# Redesigning a nanobody against Reinekea succinyl-diaminopimelate desuccinylase

The target, succinyl-diaminopimelate desuccinylase from Reinekea (possibly one domain of it): MSNAPDIEIYIQELSTDRAIAWLESIFSEVKVAQKKKGMPKKAQPLTINWQGATIPAVVFEDVVPGFTSIWLDSPSLPWSDDRECASAAAQFLDLTVRVTAGSWQQDDNGDAWIEVLPNGSTHEISWKTD

The starting nanobody, numbered sequentially rather than by an antibody scheme: QVQLVESGGGLVQPGGSLRLSCAASGFSIRYRGMNWVRQPPGKGLEWVSGIPQLTDPATYADSVEGRFTIIRDNDKKMVYLQMTSLKTEDTAVYYCARESGFFDFSDDPDLDVEGQGTQVTVSS

Here is the predicted structure of the unmutated complex.
């Protein structure tokens, strides 16, 4: 279980409340988890229950200026990869979503991303997030 | 599949510098605390440095503070250990390690994934 890939997507201008509402529309239970001392103020950890599994998650506003990340740590998600998750989020939220374009099996150059629009179209972009 | 692979070790003279790399695959290093630990010859594991999940304030063992710098590059899924002013007592196998559990936020992080290690030898 600890070796399974995670899901990580970046959504333009998403508030934490909207992120939680979206996750609640998919998963049976979404709980706000206790923040650890020293965590960024805009990072909200969550616990999600799905099909008997507990999934840790984080919503992090302005992790990159103007973008909120959603991170999910589970092999048992409704999506097989970041792109499927990004397409679902973009459509539901009516917001632009970005995911890394690189292979998660190899070194990522860090600059290659895929931008997913609400209408389902995708574009490769170069994006520096540091 | 979750994996950590260390590289960059080697033989250096005292006072020298070396940068270790840790390539992560199968998970995002932004949301996990990442650490370097080392095993000197004939001794147990000793913690060297760490970067907590979601944040950048790094921490260091007293023996390396001011000489070593841990660096996390979330986009490239890389953790580095920049070592300077190396001493013979820095000779060890160095391991990159991921902190376990995110839920519990314990004071003493458990490590659940580590690489195979990279040998650093500091010798005249």
């Amino acid at each position: 279980m600890s070796n399974a890939p995670d899901i990580e997507i970046y959504i333009q201008e998403l508030s934490t409340d909207r992120a939680i509402a979206w996750l609640e529309s998919i998963f049976s239970e979404v709980k706000v988890a206790q923040k650890k001392k020293g965590m960024p103020k805009k990072a909200q950890p969550l616990t999600i229950n799905w099909q008997g599994a507990t999934i840790p998650a984080v919503v992090f506003e302005d992790v990159v200026p103007g973008f909120t990340s959603i991170w999910l740590d589970s092999p048992s998600l409704p999506w097989s990869d970041d792109r499927e998750c990004a397409s679902a989020a973009a459509q539901f939220l009516d917001l632009t979503v970005r995911v890394t374009a690189g292979s998660w099996q190899q070194d990522d150059n860090g600059d290659a991303w895929i931008e997913v629009l609400p209408n389902g179209s995708t574009h490769e972009i170069s994006w520096k997030t540091d | 599949q979750v994996q950590l692979v260390e590289s960059g070790g080697g033989l250096v003279q005292p006072g020298g510098s070396l940068r270790l790399s840790c390539a992560a695959s199968g998970f995002s290093i932004r949301y996990r605390g990442m650490n370097w630990v080392r095993q000197p010859p004939g001794k147990g594991l000793e913690w060297v440095s760490g970067i907590p999940q979601l944040t950048d304030p790094a921490t260091y063992a007293d023996s390396v503070e001011g000489r070593f710098t841990i660096i996390r590059d979330n986009d490239k899924k890389m953790v580095y250990l920049q070592m300077t002013s190396l001493k013979t007592e820095d000779t060890a196998v160095y391991y990159c390690a991921r902190e376990s559990g995110f839920f519990d936020f314990s004071d003493d992080p458990d490590l659940d994934v580590e690489g195979q290690g990279t040998q650093v030898t500091v010798s005249s």

All structures and changes in binding described here came from prediction, not measurement.

## 1. p.Arg32Lys and p.Phe103Val

In the starting nanobody, the first template, Arg32 formed a salt bridge with target Asp73, and Phe103 rested on target Pro56. The variant underperformed in silico and was dropped. It could not be placed reliably on the target, so no contacts explained the loss.

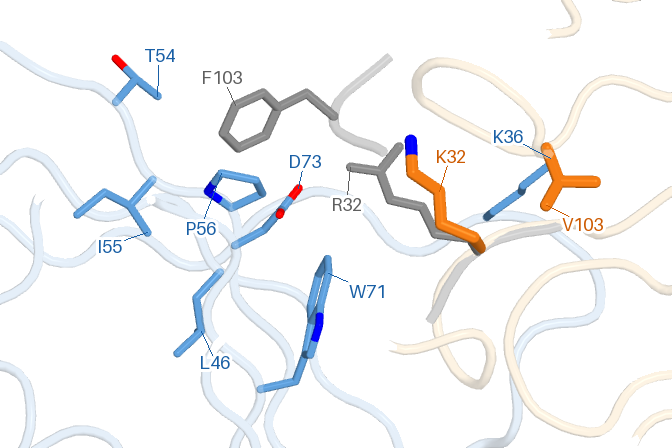
Overlay of p.Arg32Lys and p.Phe103Val on the earlier pose near target Pro56 and Asp73, with old side chains gray, new ones orange and target residues blue. Dashes in these pictures mark polar contacts in a single prediction; the text counts only contacts that most of the models share.

## 2. p.Tyr31Lys and p.Phe105Asp

Binder Tyr31 lay against target Glu8, Val58 and Trp71 and hydrogen-bonded to Ser69, while binder Phe105 touched target Lys36. The calculation strongly disfavored the pair. No dependable pose emerged; exchanging two aromatic rings for charges may have cost packing.

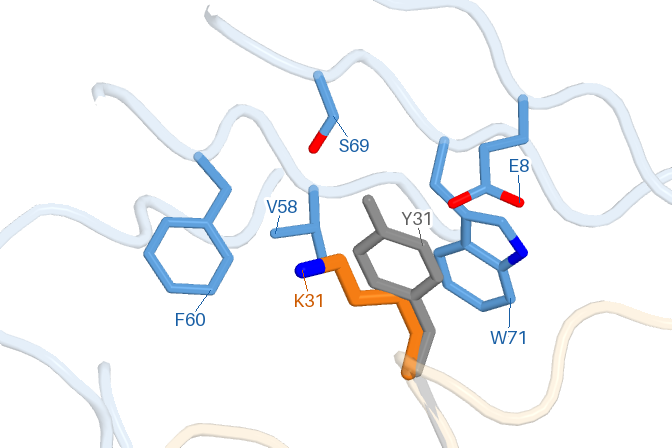
Overlay of p.Tyr31Lys on the earlier pose near target Glu8, Val58 and Trp71.

## 3. p.Tyr31Ile and p.Phe103Asn

These replacements removed the Tyr31 ring from target Glu8, Val58 and Trp71, and the Phe103 ring from target Pro56. The variant fell far below the template in silico. Its placement was uncertain, but isoleucine, though hydrophobic, could not have reproduced tyrosine's hydrogen bond to target Ser69.

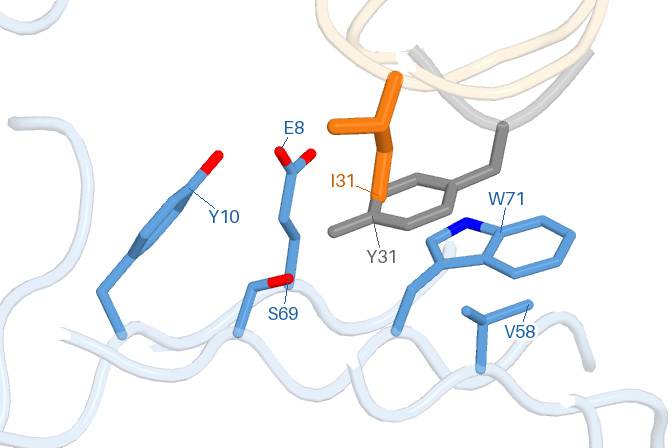
The p.Tyr31Ile site beside target Val58, Ser69 and Trp71.

## 4. p.Gly26Thr and p.Pro57Ile

Binder Gly26 grazed target Ala4, Pro5 and Asp6, whereas binder Pro57 had no lasting target contact. The modelled interface improved greatly, and this variant became the template.

Thr26 only brushed target Pro5 and Asp6, Ile57 found no steady partner, and binder Val2 lost its packing against target Asn3. These contacts did not explain the gain. Glycine and proline have unusual backbone preferences, so either replacement may have reshaped a loop.

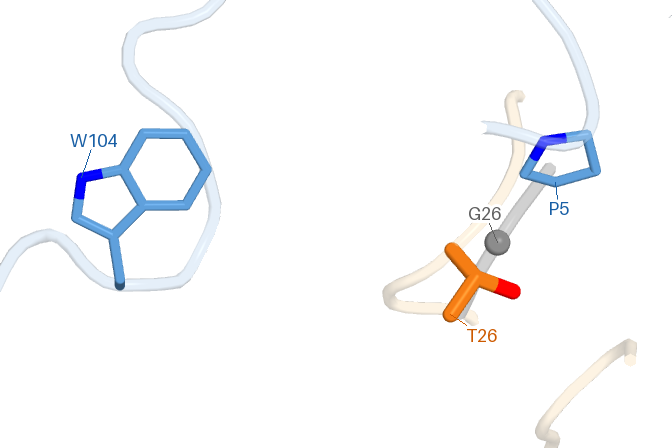
The p.Gly26Thr site with target Pro5 and Trp104.

## 5. p.Gln53Ala and p.Leu54Ala

Binder Gln53 touched target Met39, and Leu54 nestled among target Met39, Pro40 and Phe60. Shortening both was predicted to destabilize the complex severely. No trustworthy pose resulted, though alanine was plausibly too small to cover this hydrophobic patch.

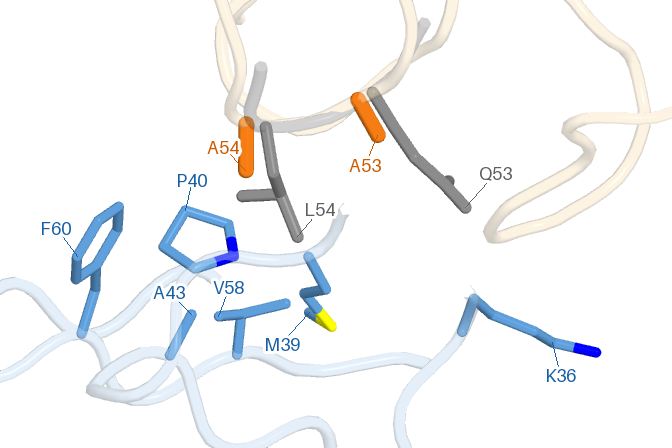
Replacements p.Gln53Ala and p.Leu54Ala near target Met39, Pro40 and Phe60.

## 6. p.Arg32Lys, p.Phe103Val and p.Phe105Glu

In the template, Arg32 paired with target Asp73, Phe103 met target Ala33, Thr47 and Pro56, and Phe105 met target Lys36. The calculation disfavored the variant.

Lys32 kept the salt bridge and reached target Trp71, but Val103 merely skimmed the surface and Glu105 made no stable contact. Lost packing therefore seemed a likelier cause than the exchange of one positive residue for another.

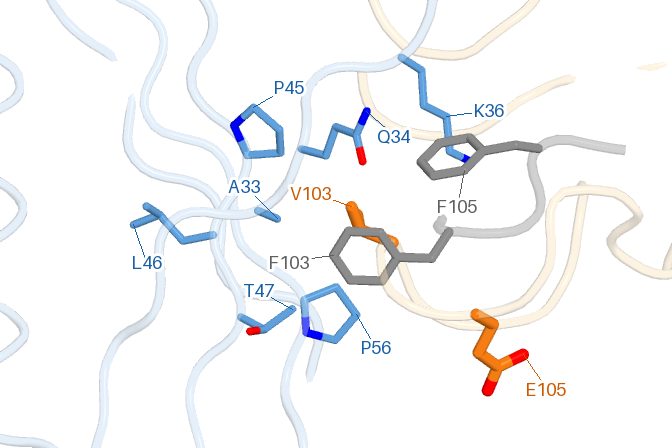
Replacements p.Phe103Val and p.Phe105Glu near target Lys36, Thr47 and Pro56.

## 7. p.Ser28Gly, p.Leu54Ile and p.Phe103Gln

Binder Ser28 hydrogen-bonded to target Glu8 and, through its backbone, Asp6. Leu54 covered target Met39, Pro40 and Phe60, and Phe103 covered target Ala33, Thr47 and Pro56. The modelled interface deteriorated sharply.

The nanobody shifted: Gly28 lost both hydrogen bonds, Ile54 lost target Met39, and Gln103 had no steady partner. New contacts, including a salt bridge from binder Arg32 to target Asp6, apparently did not compensate.

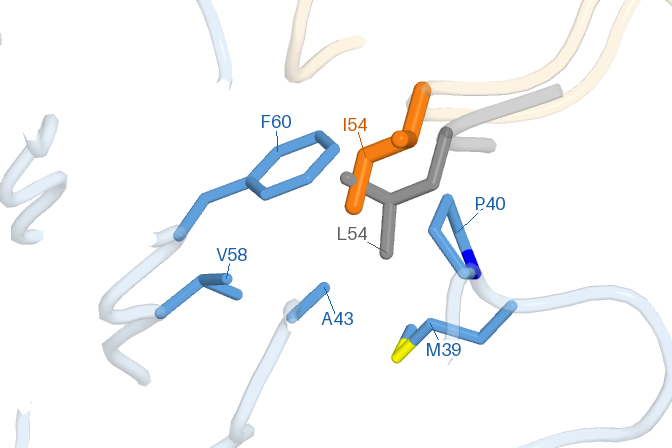
The p.Leu54Ile site beside target Met39, Pro40 and Phe60.

## 8. p.Ser28Thr, p.Tyr31Gly and p.Asp104Glu

Binder Ser28 and Tyr31 both hydrogen-bonded to target Glu8, while Asp104 scarcely reached target Lys36. In silico, the variant underperformed badly. Its pose was unresolved; removing the entire tyrosine side chain was a likely, though not isolated, cause.

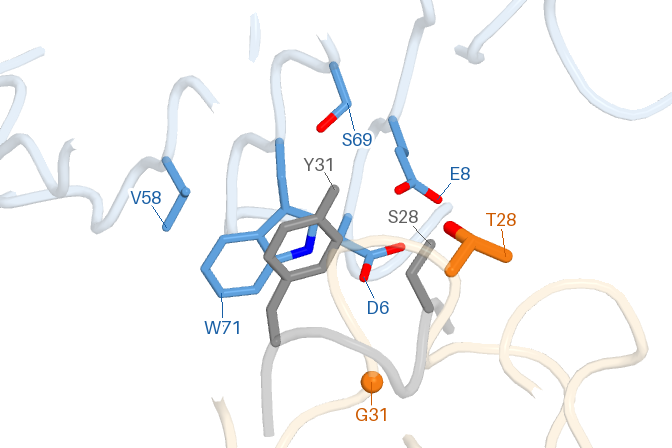
Overlay of p.Ser28Thr and p.Tyr31Gly on the earlier pose near target Asp6, Glu8 and Trp71.

## 9. p.Ser100Lys, p.Gly101Asp and p.Phe105Asp

Binder Ser100 and Gly101 lacked steady target contacts, and Phe105 leaned on target Lys36. The calculation favored this variant, which became the template.

Lys100 and Asp101 gained no steady contacts, while Asp105 stayed against target Lys36. That lysine gained hydrogen bonds from binder Gln53 and the Phe102 backbone. Nearby negative charge may have helped position it, although no single replacement could be credited. The result also suggested that p.Tyr31Lys had been the main liability in variant 2.

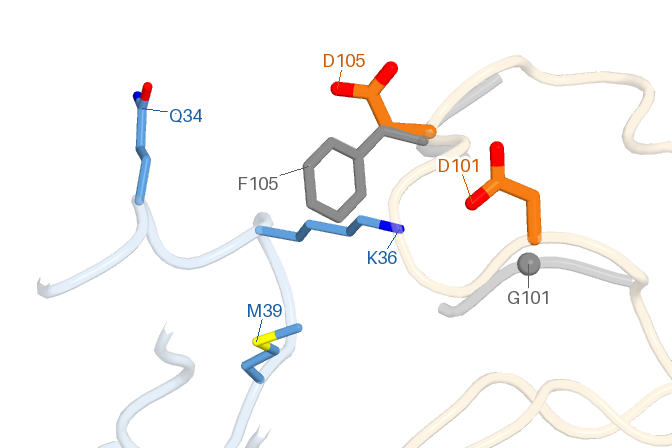
Replacements p.Gly101Asp and p.Phe105Asp near target Gln34, Lys36 and Met39.

## 10. p.Arg30Lys

Binder Arg30 formed a salt bridge with target Glu8, hydrogen-bonded to Tyr10 and lay against Phe60 and Val63. This lone replacement was predicted to destabilize the complex greatly.

Lys30 retained only target Phe60, and binder Thr26 lost its packing against target Pro5. Positive charge alone seemed insufficient: arginine's broad, flat guanidinium group can bridge partners that lysine's amine cannot easily span.

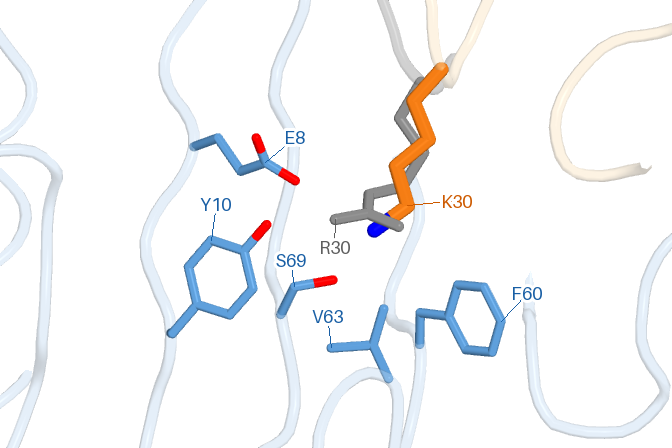
The p.Arg30Lys site among target Glu8, Tyr10, Phe60 and Val63.

## 11. p.Gln53Thr and p.Leu54Tyr

Binder Gln53 hydrogen-bonded to target Lys36 and touched Met39, while Leu54 sat on target Met39, Pro40 and Phe60. The pair was heavily disfavored by the calculation.

Thr53 lost steady contact, and Tyr54 traded target Phe60 for Lys36 and Gly38. Binder Tyr31 also lost its hydrogen bonds to target Glu8 and Ser69, suggesting that a poor fit here disturbed the neighboring loop.

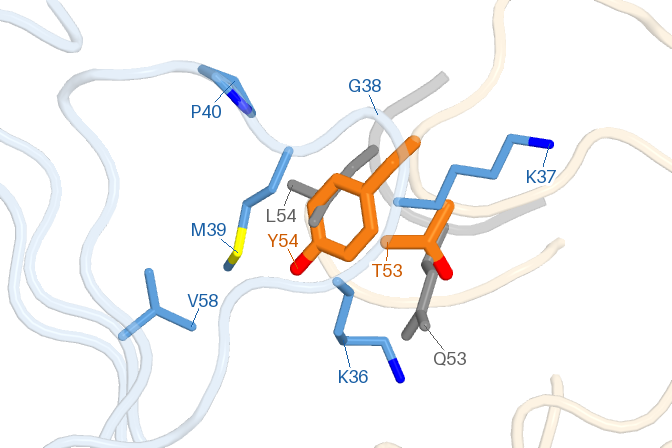
Replacements p.Gln53Thr and p.Leu54Tyr near target Lys36, Met39 and Pro40, with the old binder overlaid on the new pose.

## 12. p.Thr26Glu, p.Arg30Lys and p.Tyr31Leu

Binder Thr26 touched target Pro5, while Arg30 and Tyr31 together made polar contacts with target Glu8, Tyr10 and Ser69. The variant underperformed by a wide margin in silico. It had no reliable pose, and p.Arg30Lys had been costly alone, leaving the other replacements' effects unclear.

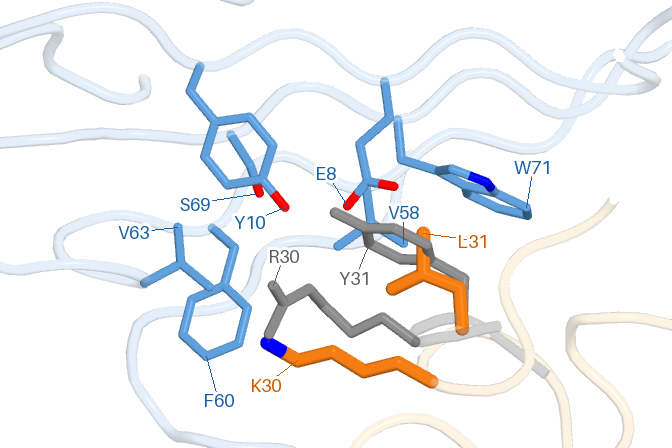
Replacements p.Arg30Lys and p.Tyr31Leu near target Glu8, Tyr10 and Trp71.

## 13. p.Pro52Ser

Binder Pro52 had no persistent contact with the target. Its replacement was predicted to stabilize the complex and was carried into the template.

Ser52 made no steady contact either, but binder Thr55 now rested against target Pro40. Releasing proline's backbone constraint may have let the loop settle closer.

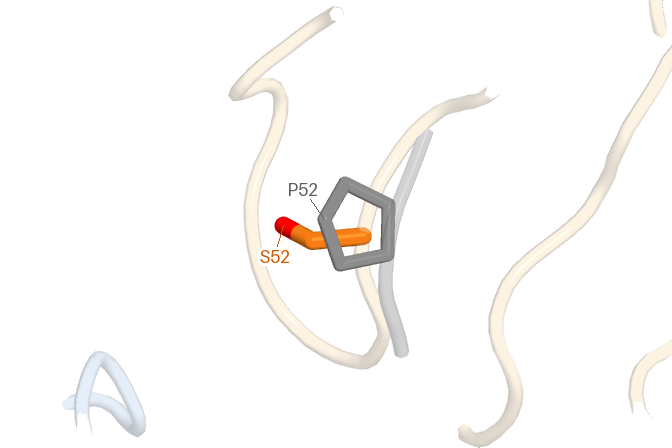
The p.Pro52Ser site, with no target residue close enough to draw.

## 14. p.Tyr31Glu and p.Phe102Met

Binder Tyr31 and Phe102 shared target Val58 and Trp71. Tyr31 also bonded to target Glu8 and Ser69, while Phe102 reached target Pro45 and Pro56. The modelled interface deteriorated greatly.

Glu31 lost both hydrogen bonds and sat near target Glu8, probably repelling it. Met102 kept its backbone hydrogen bond to target Lys36 but lost Pro45, which may have added to the cost.

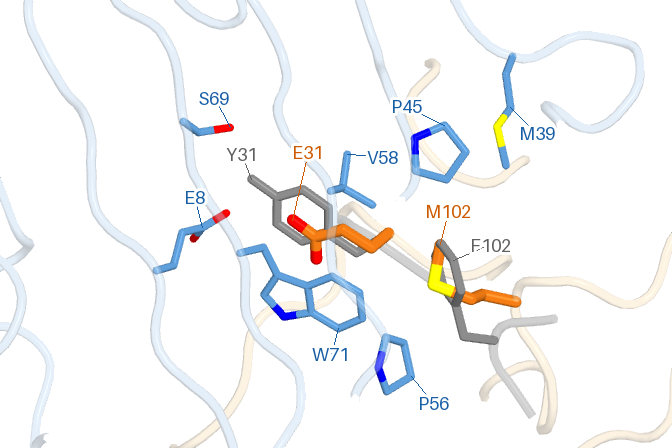
Replacements p.Tyr31Glu and p.Phe102Met near target Glu8, Pro45, Val58 and Trp71.

## 15. p.Arg30Val, p.Leu54Lys and p.Asp105Gln

Binder Arg30 held target Glu8 and Tyr10, Leu54 covered target Met39, Pro40 and Phe60, and Asp105 touched target Lys36. The calculation strongly disfavored the combination.

In a shifted pose, Val30 met only target Pro40, Lys54 grazed target Lys37 and Gly38, and Gln105 had no steady partner. Losing a salt bridge while bringing charge to a hydrophobic patch probably contributed.

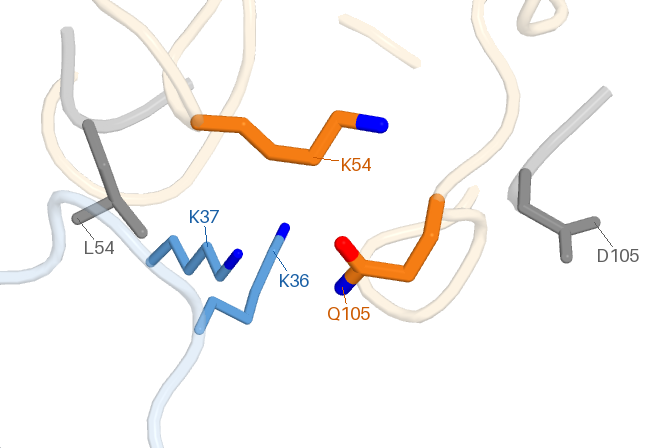
Replacements p.Leu54Lys and p.Asp105Gln near target Lys36 and Lys37, with the old binder overlaid on the new pose.

## What the predictions favored

The best design was variant 13, which far outperformed the start in silico and had a confidently modelled interface. It carried p.Gly26Thr, p.Pro52Ser, p.Pro57Ile, p.Ser100Lys, p.Gly101Asp and p.Phe105Asp.

Its sequence: QVQLVESGGGLVQPGGSLRLSCAASTFSIRYRGMNWVRQPPGKGLEWVSGISQLTDIATYADSVEGRFTIIRDNDKKMVYLQMTSLKTEDTAVYYCAREKDFFDDSDDPDLDVEGQGTQVTVSS

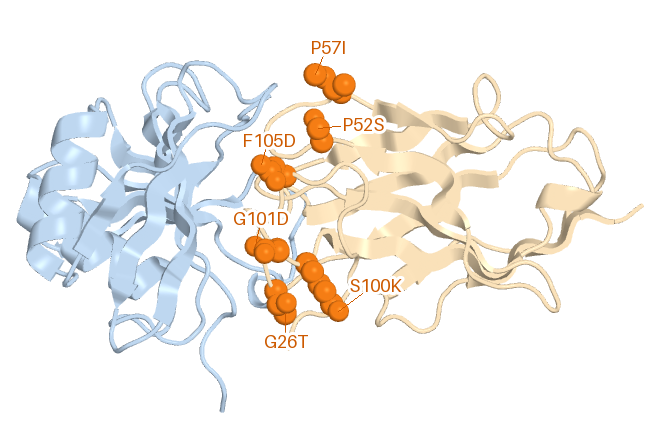
The final complex, with the target pale blue, the binder pale orange and side chains that differ from the start as orange spheres.

The predictions favored a polar network around target Glu8: serine at binder position 28, arginine at 30, and tyrosine at 31, which also bonded to target Ser69 and covered Val58 and Trp71. Nearby, a positive residue at binder position 32 paired with target Asp73.

The favored hydrophobic contacts were binder Leu54 against target Met39, Pro40 and Phe60, and the rings of binder Phe102 and Phe103 around target Pro56. Target Lys36 was held by binder Gln53, Asp105 and the backbone at 102 and 104.

Predicted gains came from the interface's edges, each including the replacement of a glycine or proline. The calculation disfavored lysine at binder position 30, along with every variant that replaced Tyr31, Leu54, Phe102 or Phe103, although those four were changed only in combinations. On that evidence, the things to avoid were stripping these aromatic rings, reshaping or charging position 54, and placing an acid beside target Glu8.